The surface that this minibinder covers on its target, a TfoX family protein from Comamonadaceae, is built from strands and loops, with a helix along one side. It mixes aromatic and other nonpolar side chains with positively charged lysines and arginines.

Target sequence: MSAQADFAAYCTELLAPAGEVRCKRMFGGYGLYVDDVFVAIIAGDALYLKADEQTRPRFEAAGGHRFEYRRQGKLQGLAFWTAPAEAMDSPALMRPWVQLALDAALRARWDRRRRR

Starting binder: SLEREEAVNFVKEIGEDMGEFARREGEPFDFEVFRDLVAEVEEENPKEEPAIEEAAREMERKMAKYQ

Here is the predicted structure of the unmutated complex.
Amino acid sequence: MSAQADFAAYCTELLAPAGEVRCKRMFGGYGLYVDDVFVAIIAGDALYLKADEQTRPRFEAAGGHRFEYRRQGKLQGLAFWTAPAEAMDSPALMRPWVQLALDAALRARWDRRRRR
Amino acid sequence: SLEREEAVNFVKEIGEDMGEFARREGEPFDFEVFRDLVAEVEEENPKEEPAIEEAAREMERKMAKYQ
């Protein structure tokens, strides 16, 4: 069992108080869903949580950086930001950050529906 | 935010990497994950949504033929 798979299992436990966690393999890592809402990515040895314009400053203030997708030497980002180091210590410390990720993901879903 | 060509290329690159992953692992292309990632690109580039959607549909048609 790989070190990244062990990390994914740990992150699943960290997020579990927020709802039913589903972990899916993605190329280069994992995606995490809470109650079928896409809220996080695992890439390398880091957990990235969904953010938006409203919540991004919280992640920046905590010293986080954005997930960057590198292909053929180019960097492109998605709106996922590293979870704060202290949030990685326990599910209780992670919980407010997972809630921010859920809030951002649900706002994005609502915004998409309203554009129809 | 990205310009139109950059946003379209990003979607194509995601799809190609997912296709390669699916083939290497002997598993079907995960259209649900692809659409979740495309939605993230659209959120970051709302002005380019029509071009991004066109690229995503083209990728889905391509990947459906491989299955």
């Amino acid at each position: 069992m790989s070190a990244q798979a062990d990390f994914a299992a740990y992150c699943t436990e960290l997020l579990a108080p927020a709802g039913e966690v589903r972990c899916k393999r993605m190329f280069g890592g994992y995606g995490l869903y809470v109650d079928d809402v896409f809220v996080a990515i695992i890439a390398g040895d880091a957990l990235y949580l969904k953010a938006d314009e409203q919540t991004r400053p919280r992640f920046e203030a905590a010293g986080g950086h954005r997930f960057e997708y590198r292909r053929q030497g180019k960097l492109q980002g998605l709106a996922f930001w590293t979870a704060p180091a202290e949030a990685m210590d326990s599910p209780a410390l992670m919980r407010p950050w997972v809630q921010l990720a859920l809030d951002a993901a649900l706002r994005a879903r609502w915004d998409r529906r309203r554009r129809r | 935010s990205l310009e139109r060509e950059e946003a379209v290329n990003f979607v194509k690159e995601i799809g190609e990497d997912m296709g390669e992953f699916a083939r290497r692992e002997g598993e079907p292309f995960d259209f649900e994950v692809f659409r979740d990632l495309v939605a993230e690109v659209e959120e970051e580039n709302p002005k380019e949504e029509p071009a991004i959607e066109e690229a995503a549909r083209e990728m889905e048609r391509k990947m459906a033929k491989y299955q």

At the start, binder helix 1 lies against target Tyr69, Arg71 and the stretch from Arg25 to Phe27. Helix 2 runs past target Lys24, Tyr33, Phe38, Lys50 and Arg66, and helix 3 reaches target Arg115. All structures and binding outcomes here are computed, and none has been checked by experiment. Each step makes one or more swaps in the baseline, the best design so far, and is compared with it.

Binding-wise, the p.Glu13Gly variant is predicted to be improved. In helix 1, Glu13 rests against target Arg71 and makes a backbone hydrogen bond to target Tyr69, whereas glycine only grazes them. Thinner contacts do not explain the gain, particularly as glycine usually costs a helix some stability. Gly13 enters the baseline.

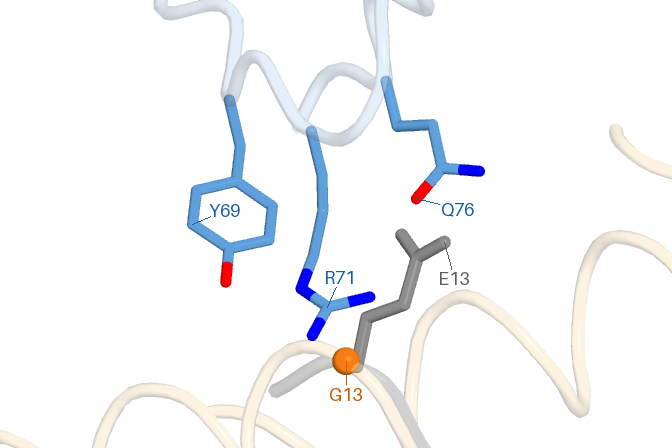
The p.Glu13Gly site, with the old side chain in gray, the new residue in orange and target Tyr69, Arg71 and Gln76 in blue. These views use one predicted model apiece and draw its polar contacts as dashes; the text counts only contacts that most of the models share.

For p.Glu40Ile, predicted binding moves in neither direction. Glu40, in helix 2, lies against target Lys50 and Phe80 and forms a salt bridge with the lysine. Isoleucine gives up the charge pair but also reaches target Phe38 and Leu78, so nonpolar contact may offset the loss. The baseline keeps Glu40.

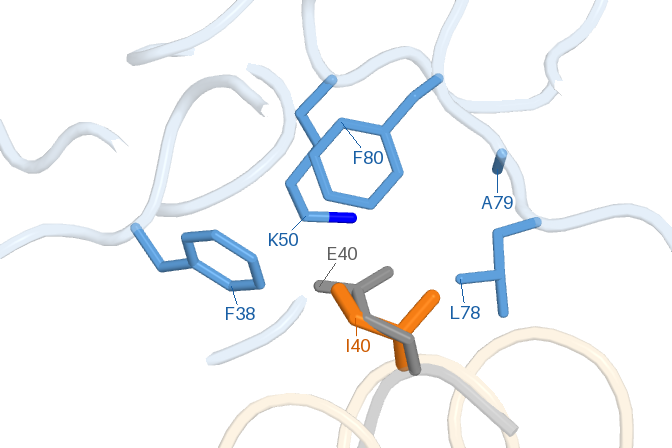
The p.Glu40Ile swap beside target Phe38, Lys50, Leu78 and Phe80.

Applied together, p.Phe21Tyr and p.Leu37Tyr yield a looser predicted binder. In helix 1, residue 21 keeps target Phe27 but loses Arg25 and Met26, and binder Glu25 loses its salt bridge to that arginine. In helix 2, residue 37 leaves target Phe38 for Met26, Phe27 and Leu78. The larger, more polar side chains may crowd this patch, but neither can be blamed alone. Both are dropped.

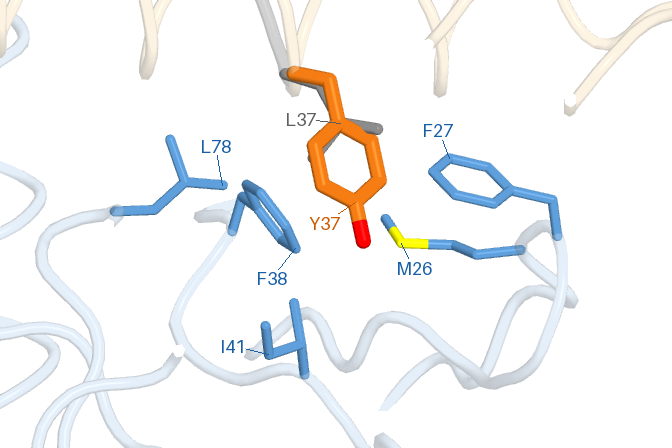
The p.Leu37Tyr swap among target Met26, Phe27, Phe38, Ile41 and Leu78.

The p.Ile14Glu variant is severely impaired in predicted binding. Ile14, in helix 1, sits against the ring of target Tyr69, while glutamate finds no lasting partner. The whole binder shifts, breaking the hydrogen bond from its Asp17 to target Tyr69 and the salt bridge from its Glu16 to target Arg71. A charge is probably too costly to bury in this nonpolar spot, and Ile14 stays.

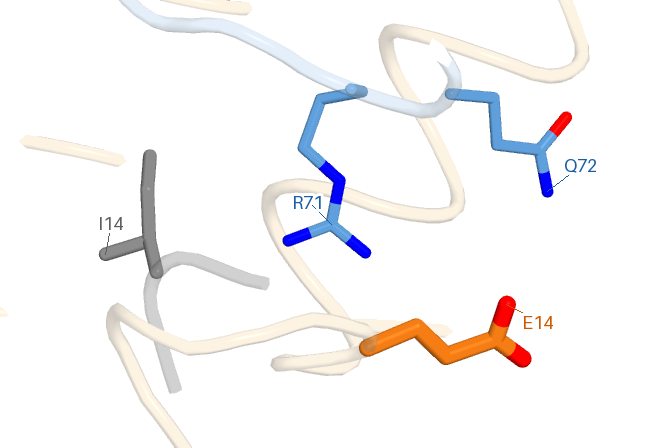
The p.Ile14Glu swap near target Arg71 and Gln72, with the old binder laid onto the new pose.

With p.Asp30Glu, computed binding trends neither up nor down. Asp30, in the loop after helix 1, pairs with target Lys24; the longer glutamate merely brushes target Arg25. That salt bridge seems to contribute little, as is common for charge pairs open to water. The baseline stands.

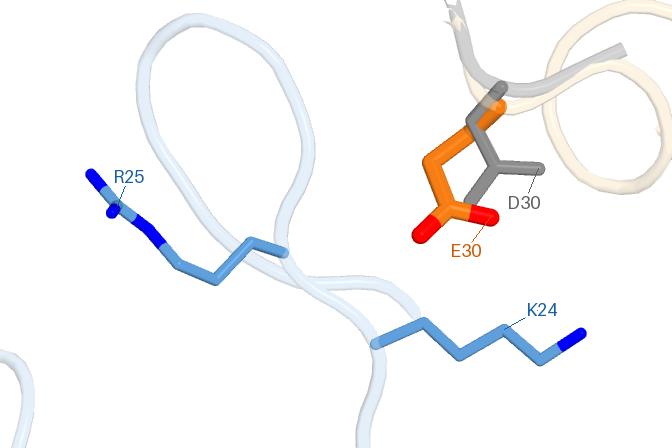
The p.Asp30Glu swap with target Lys24 and Arg25.

Combining p.Phe10Val with p.Glu44Tyr is expected to yield a looser binder. Phe10, in helix 1, spans target Tyr69, Gln76 and Leu78, of which the smaller valine retains only Gln76. At the end of helix 2, residue 44 trades a salt bridge with target Arg66 for contact with target Gly77. Either loss could account for the decline, and neither swap is kept.

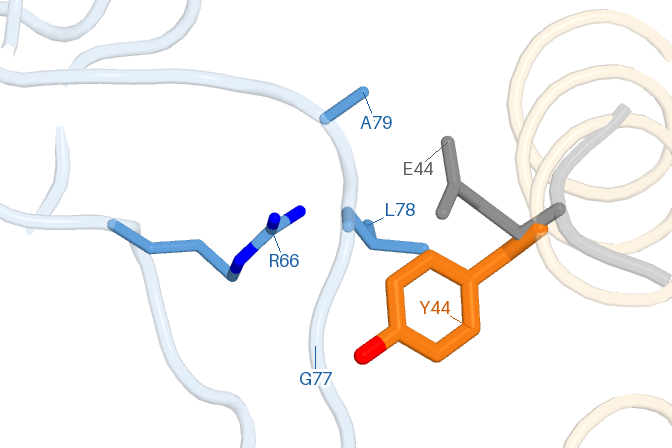
The p.Glu44Tyr swap beside target Arg66, Gly77, Leu78 and Ala79.

Binding-wise, the p.Glu44Pro variant is modelled as impaired. The salt bridge to target Arg66 disappears, and proline makes no stable contact in its place. This suggests that the acid is useful, although proline, lacking a backbone amide hydrogen, may also disturb the end of the helix. Glu44 remains.

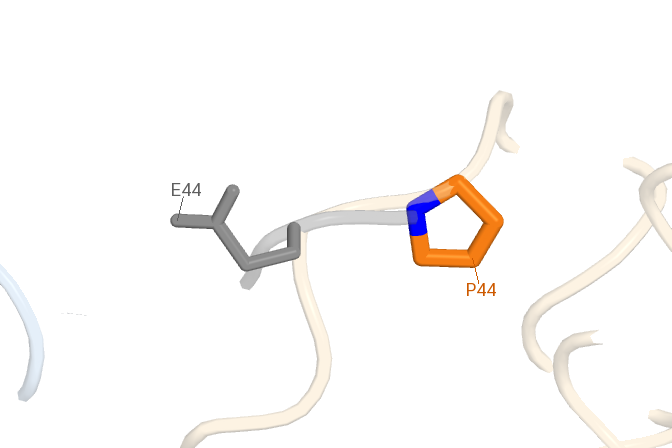
The p.Glu44Pro swap, with the old binder superimposed on the new pose.

For p.Glu32Phe, the predicted trend in binding is flat. Glu32, in helix 2, forms salt bridges with target Arg22 and Lys24, whereas the phenyl ring settles against nothing on the target. These charge pairs look dispensable, but the swap offers no gain and is left out.

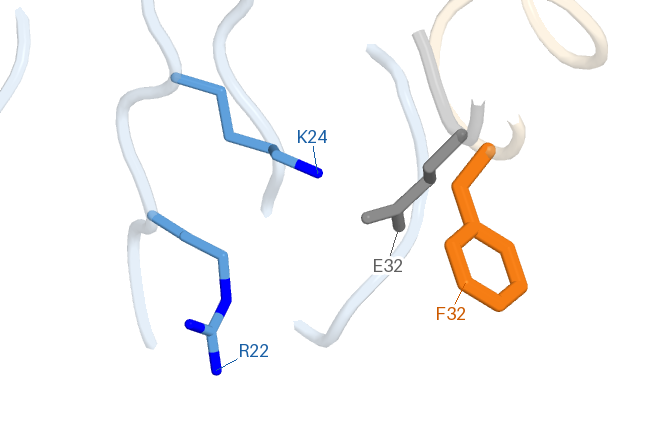
The p.Glu32Phe swap with target Arg22 and Lys24.

Applied to the baseline, p.Val33Leu yields a tighter predicted binder. Val33, in helix 2, touches target Lys24 and Met26; leucine keeps Met26 and exchanges Lys24 for Phe38. Its extra reach plausibly fills the space between these nonpolar side chains, and leucine also suits a helix better than valine does. Leu33 joins Gly13 in the baseline.

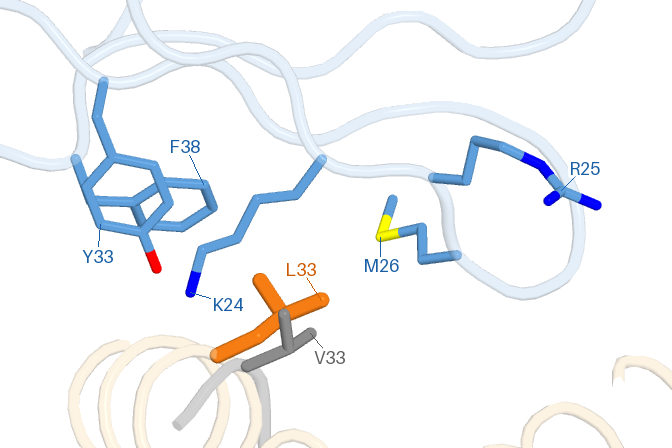
The p.Val33Leu swap among target Lys24, Met26, Tyr33 and Phe38.

The variant with p.Phe21Met and p.Glu40Tyr is essentially unchanged in predicted binding. Methionine covers target Arg25, Met26 and Phe27, as phenylalanine does. Tyr40 forfeits the salt bridge to target Lys50 but still lies against it and Phe80, and hydrogen-bonds to the backbone of target Phe38. Both may be adequate substitutes, or their effects may cancel. Neither is adopted.

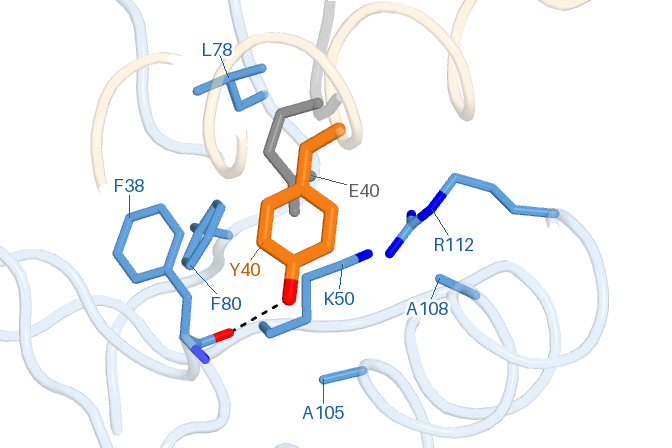
The p.Glu40Tyr swap with target Phe38, Lys50, Leu78, Phe80 and Arg112.

With p.Glu25Ile, modelled binding holds level. Glu25, in helix 1, lies along target Arg25 and pairs with its charge, while isoleucine hardly reaches it. Here is another salt bridge on this side of the interface that seems expendable. The baseline is unaltered.

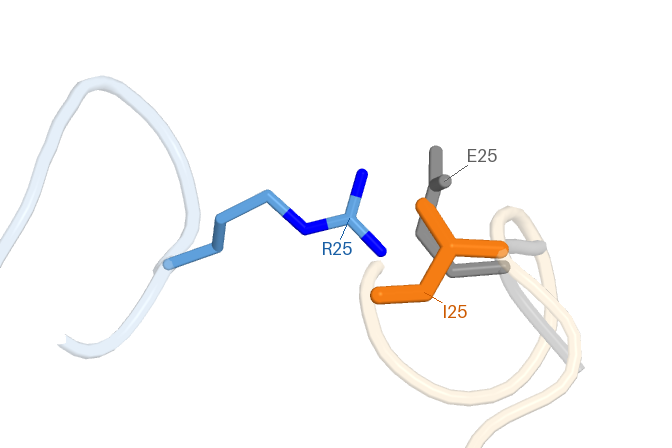
The p.Glu25Ile swap next to target Arg25.

Together, p.Ala39Tyr and p.Asn45Tyr are expected to yield a tighter binder. Residue 39, in helix 2, meets target Arg112 before and after, but a ring offers the arginine a broader face than a methyl group does. In the following loop, residue 45 goes from hydrogen-bonding with target Gln76 to skimming it. Elsewhere, binder Glu6 gains a backbone hydrogen bond to Gln76, and binder Phe10 gains contact with target Leu78. The step cannot apportion the credit, and both tyrosines enter the baseline.

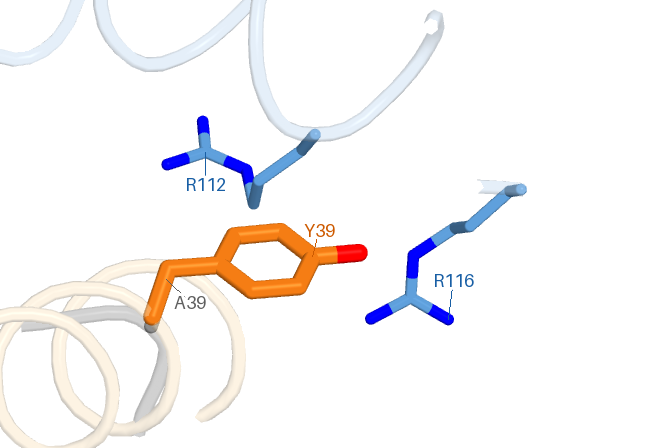
The p.Ala39Tyr swap with target Arg112 and Arg116.

Binding-wise, the variant carrying p.Tyr39Phe and p.Glu40Thr is predicted to be about unchanged. Phe39 still leans on target Arg112, which suggests that the tyrosine hydroxyl is unnecessary. Thr40 holds on to target Phe38 and Phe80 while losing Lys50 and Leu78, so the charge at position 40 again looks optional. The baseline retains Tyr39 and Glu40.

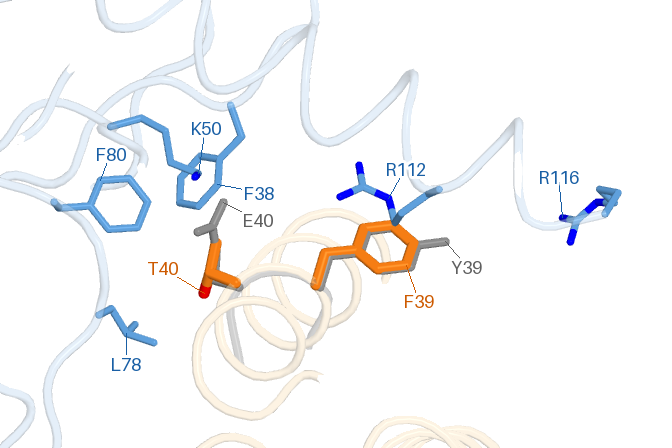
The p.Tyr39Phe and p.Glu40Thr swaps with target Phe38, Lys50, Phe80 and Arg112.

For p.Glu44Tyr with p.Tyr45Asn, the direction of predicted binding is downward. In this baseline, Glu44 pairs with target Arg66 and hydrogen-bonds to the backbone of target Ala79. Tyrosine preserves contact with target Gly77 and Leu78 and hydrogen-bonds to Arg66, but lacks the charge pair and the Ala79 bond. Asn45 does not recover its earlier bond to target Gln76. The result fits the other replacements of Glu44, although the reversion at 45 may contribute. Both swaps are set aside.

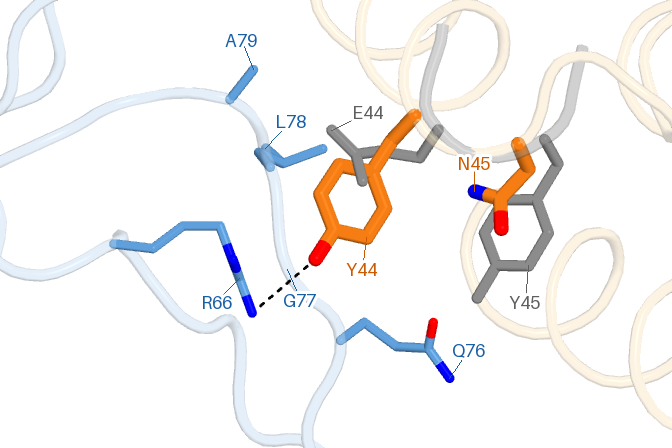
The p.Glu44Tyr and p.Tyr45Asn swaps beside target Arg66 and Gln76 through Ala79.

Applied to this binder, p.Glu48Tyr yields a predicted equivalent of the baseline. Residue 48 lies in the loop before helix 3, where neither side chain engages the target consistently. A ring with no partner presumably adds nothing, and Glu48 stays.

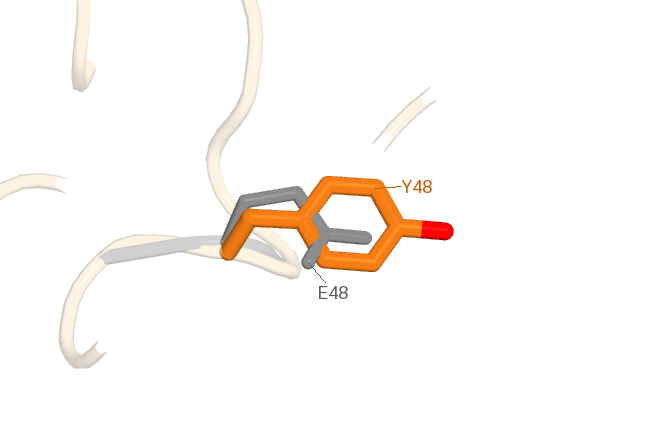
The p.Glu48Tyr swap in close-up.

The p.Glu32Leu variant is about unchanged in computed binding. Leucine surrenders the salt bridge to target Lys24 and makes only glancing contact with it and target Tyr33. As with phenylalanine earlier, position 32 appears indifferent to losing its charge. The swap is not carried forward.

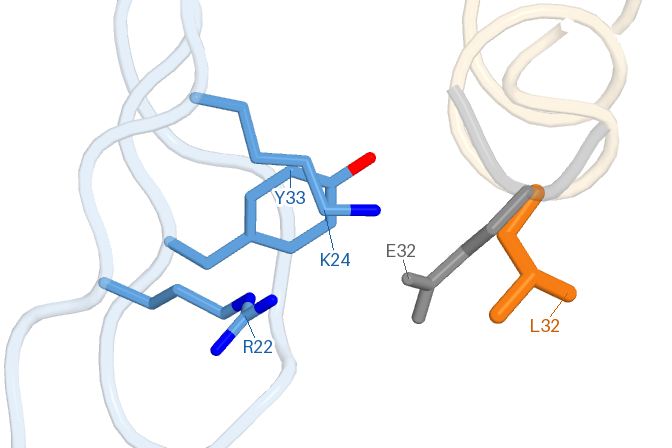
The p.Glu32Leu swap near target Arg22, Lys24 and Tyr33.

With p.Phe21Leu, predicted binding shows no clear movement. Leucine stays on target Arg25 and Met26 but lets go of target Phe27, which binder Leu37 now touches. Taken with the methionine variant, this suggests that position 21 can do its job without a ring. Phe21 remains in the baseline.

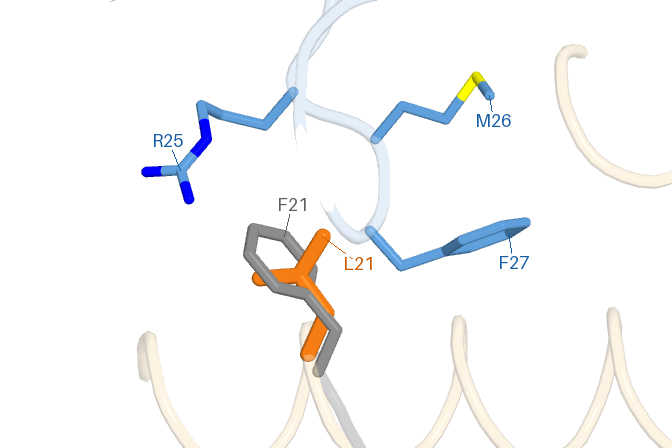
The p.Phe21Leu swap with target Arg25, Met26 and Phe27.

Pairing p.Glu40Val with p.Glu49Tyr yields a binder expected to match the baseline. Valine keeps the glutamate's contacts with target Phe38, Lys50, Leu78 and Phe80, without the salt bridge. In helix 3, residue 49 loses its charge pair with target Arg116 and only just reaches target Arg115. Neither salt bridge seems essential, and neither swap is retained.

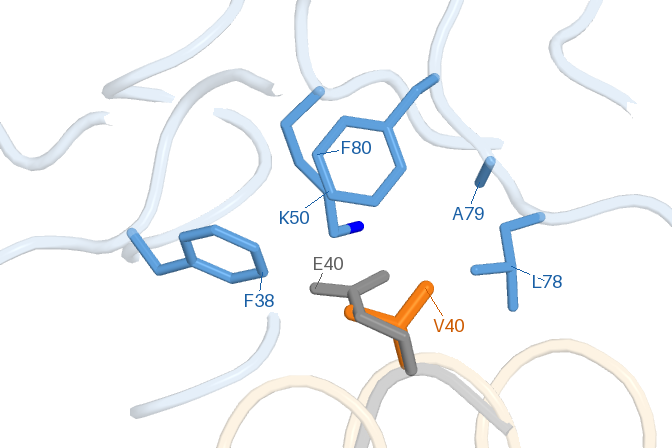
The p.Glu40Val swap among target Phe38, Lys50, Leu78 and Phe80.

The best design in the series therefore carries p.Glu13Gly, p.Val33Leu, p.Ala39Tyr and p.Asn45Tyr. It ranks far above the start in predicted binding, and its interface is modelled with confidence.

Final binder: SLEREEAVNFVKGIGEDMGEFARREGEPFDFELFRDLVYEVEEEYPKEEPAIEEAAREMERKMAKYQ

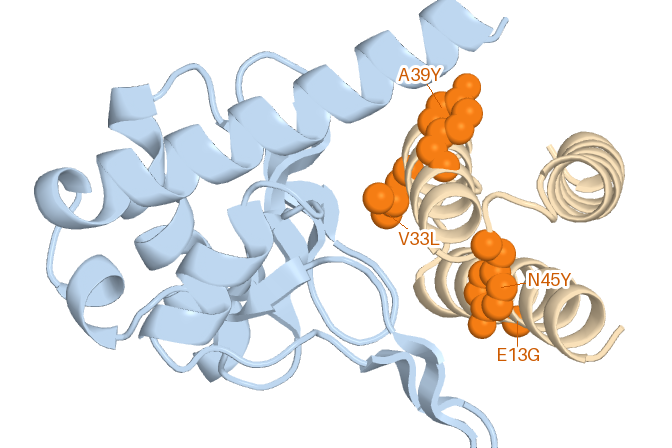
The whole final complex, with the target in pale blue, the binder in pale orange and the side chains that differ from the start as orange spheres.

Against this target, the predictions favor well-fitted nonpolar side chains supported by selected acids. On binder helix 1, that means nonpolar Ile14 against target Tyr69 and Phe27, probably a large ring at position 10, and phenylalanine, leucine or methionine at 21. Glycine outranks glutamate at 13, for unclear reasons. Binder Asp17, Met18 and Asp36 also sit in the interface, but no swap tests them.

On helix 2, the predictions favor leucine at 33, between target Met26 and Phe38, and glutamate at 44, facing target Arg66 and the Ala79 backbone. An aromatic residue at binder position 39, against target Arg112, is favored in combination with tyrosine at 45. Position 40 accepts varied side chains, all of which touch target Phe38 and Phe80, and the salt bridges from binder positions 25, 30, 32, 40 and 49 each appear dispensable. What the predictions advise against is replacing binder Glu44, placing tyrosines at 21 and 37 together and, above all, putting an acid at position 14.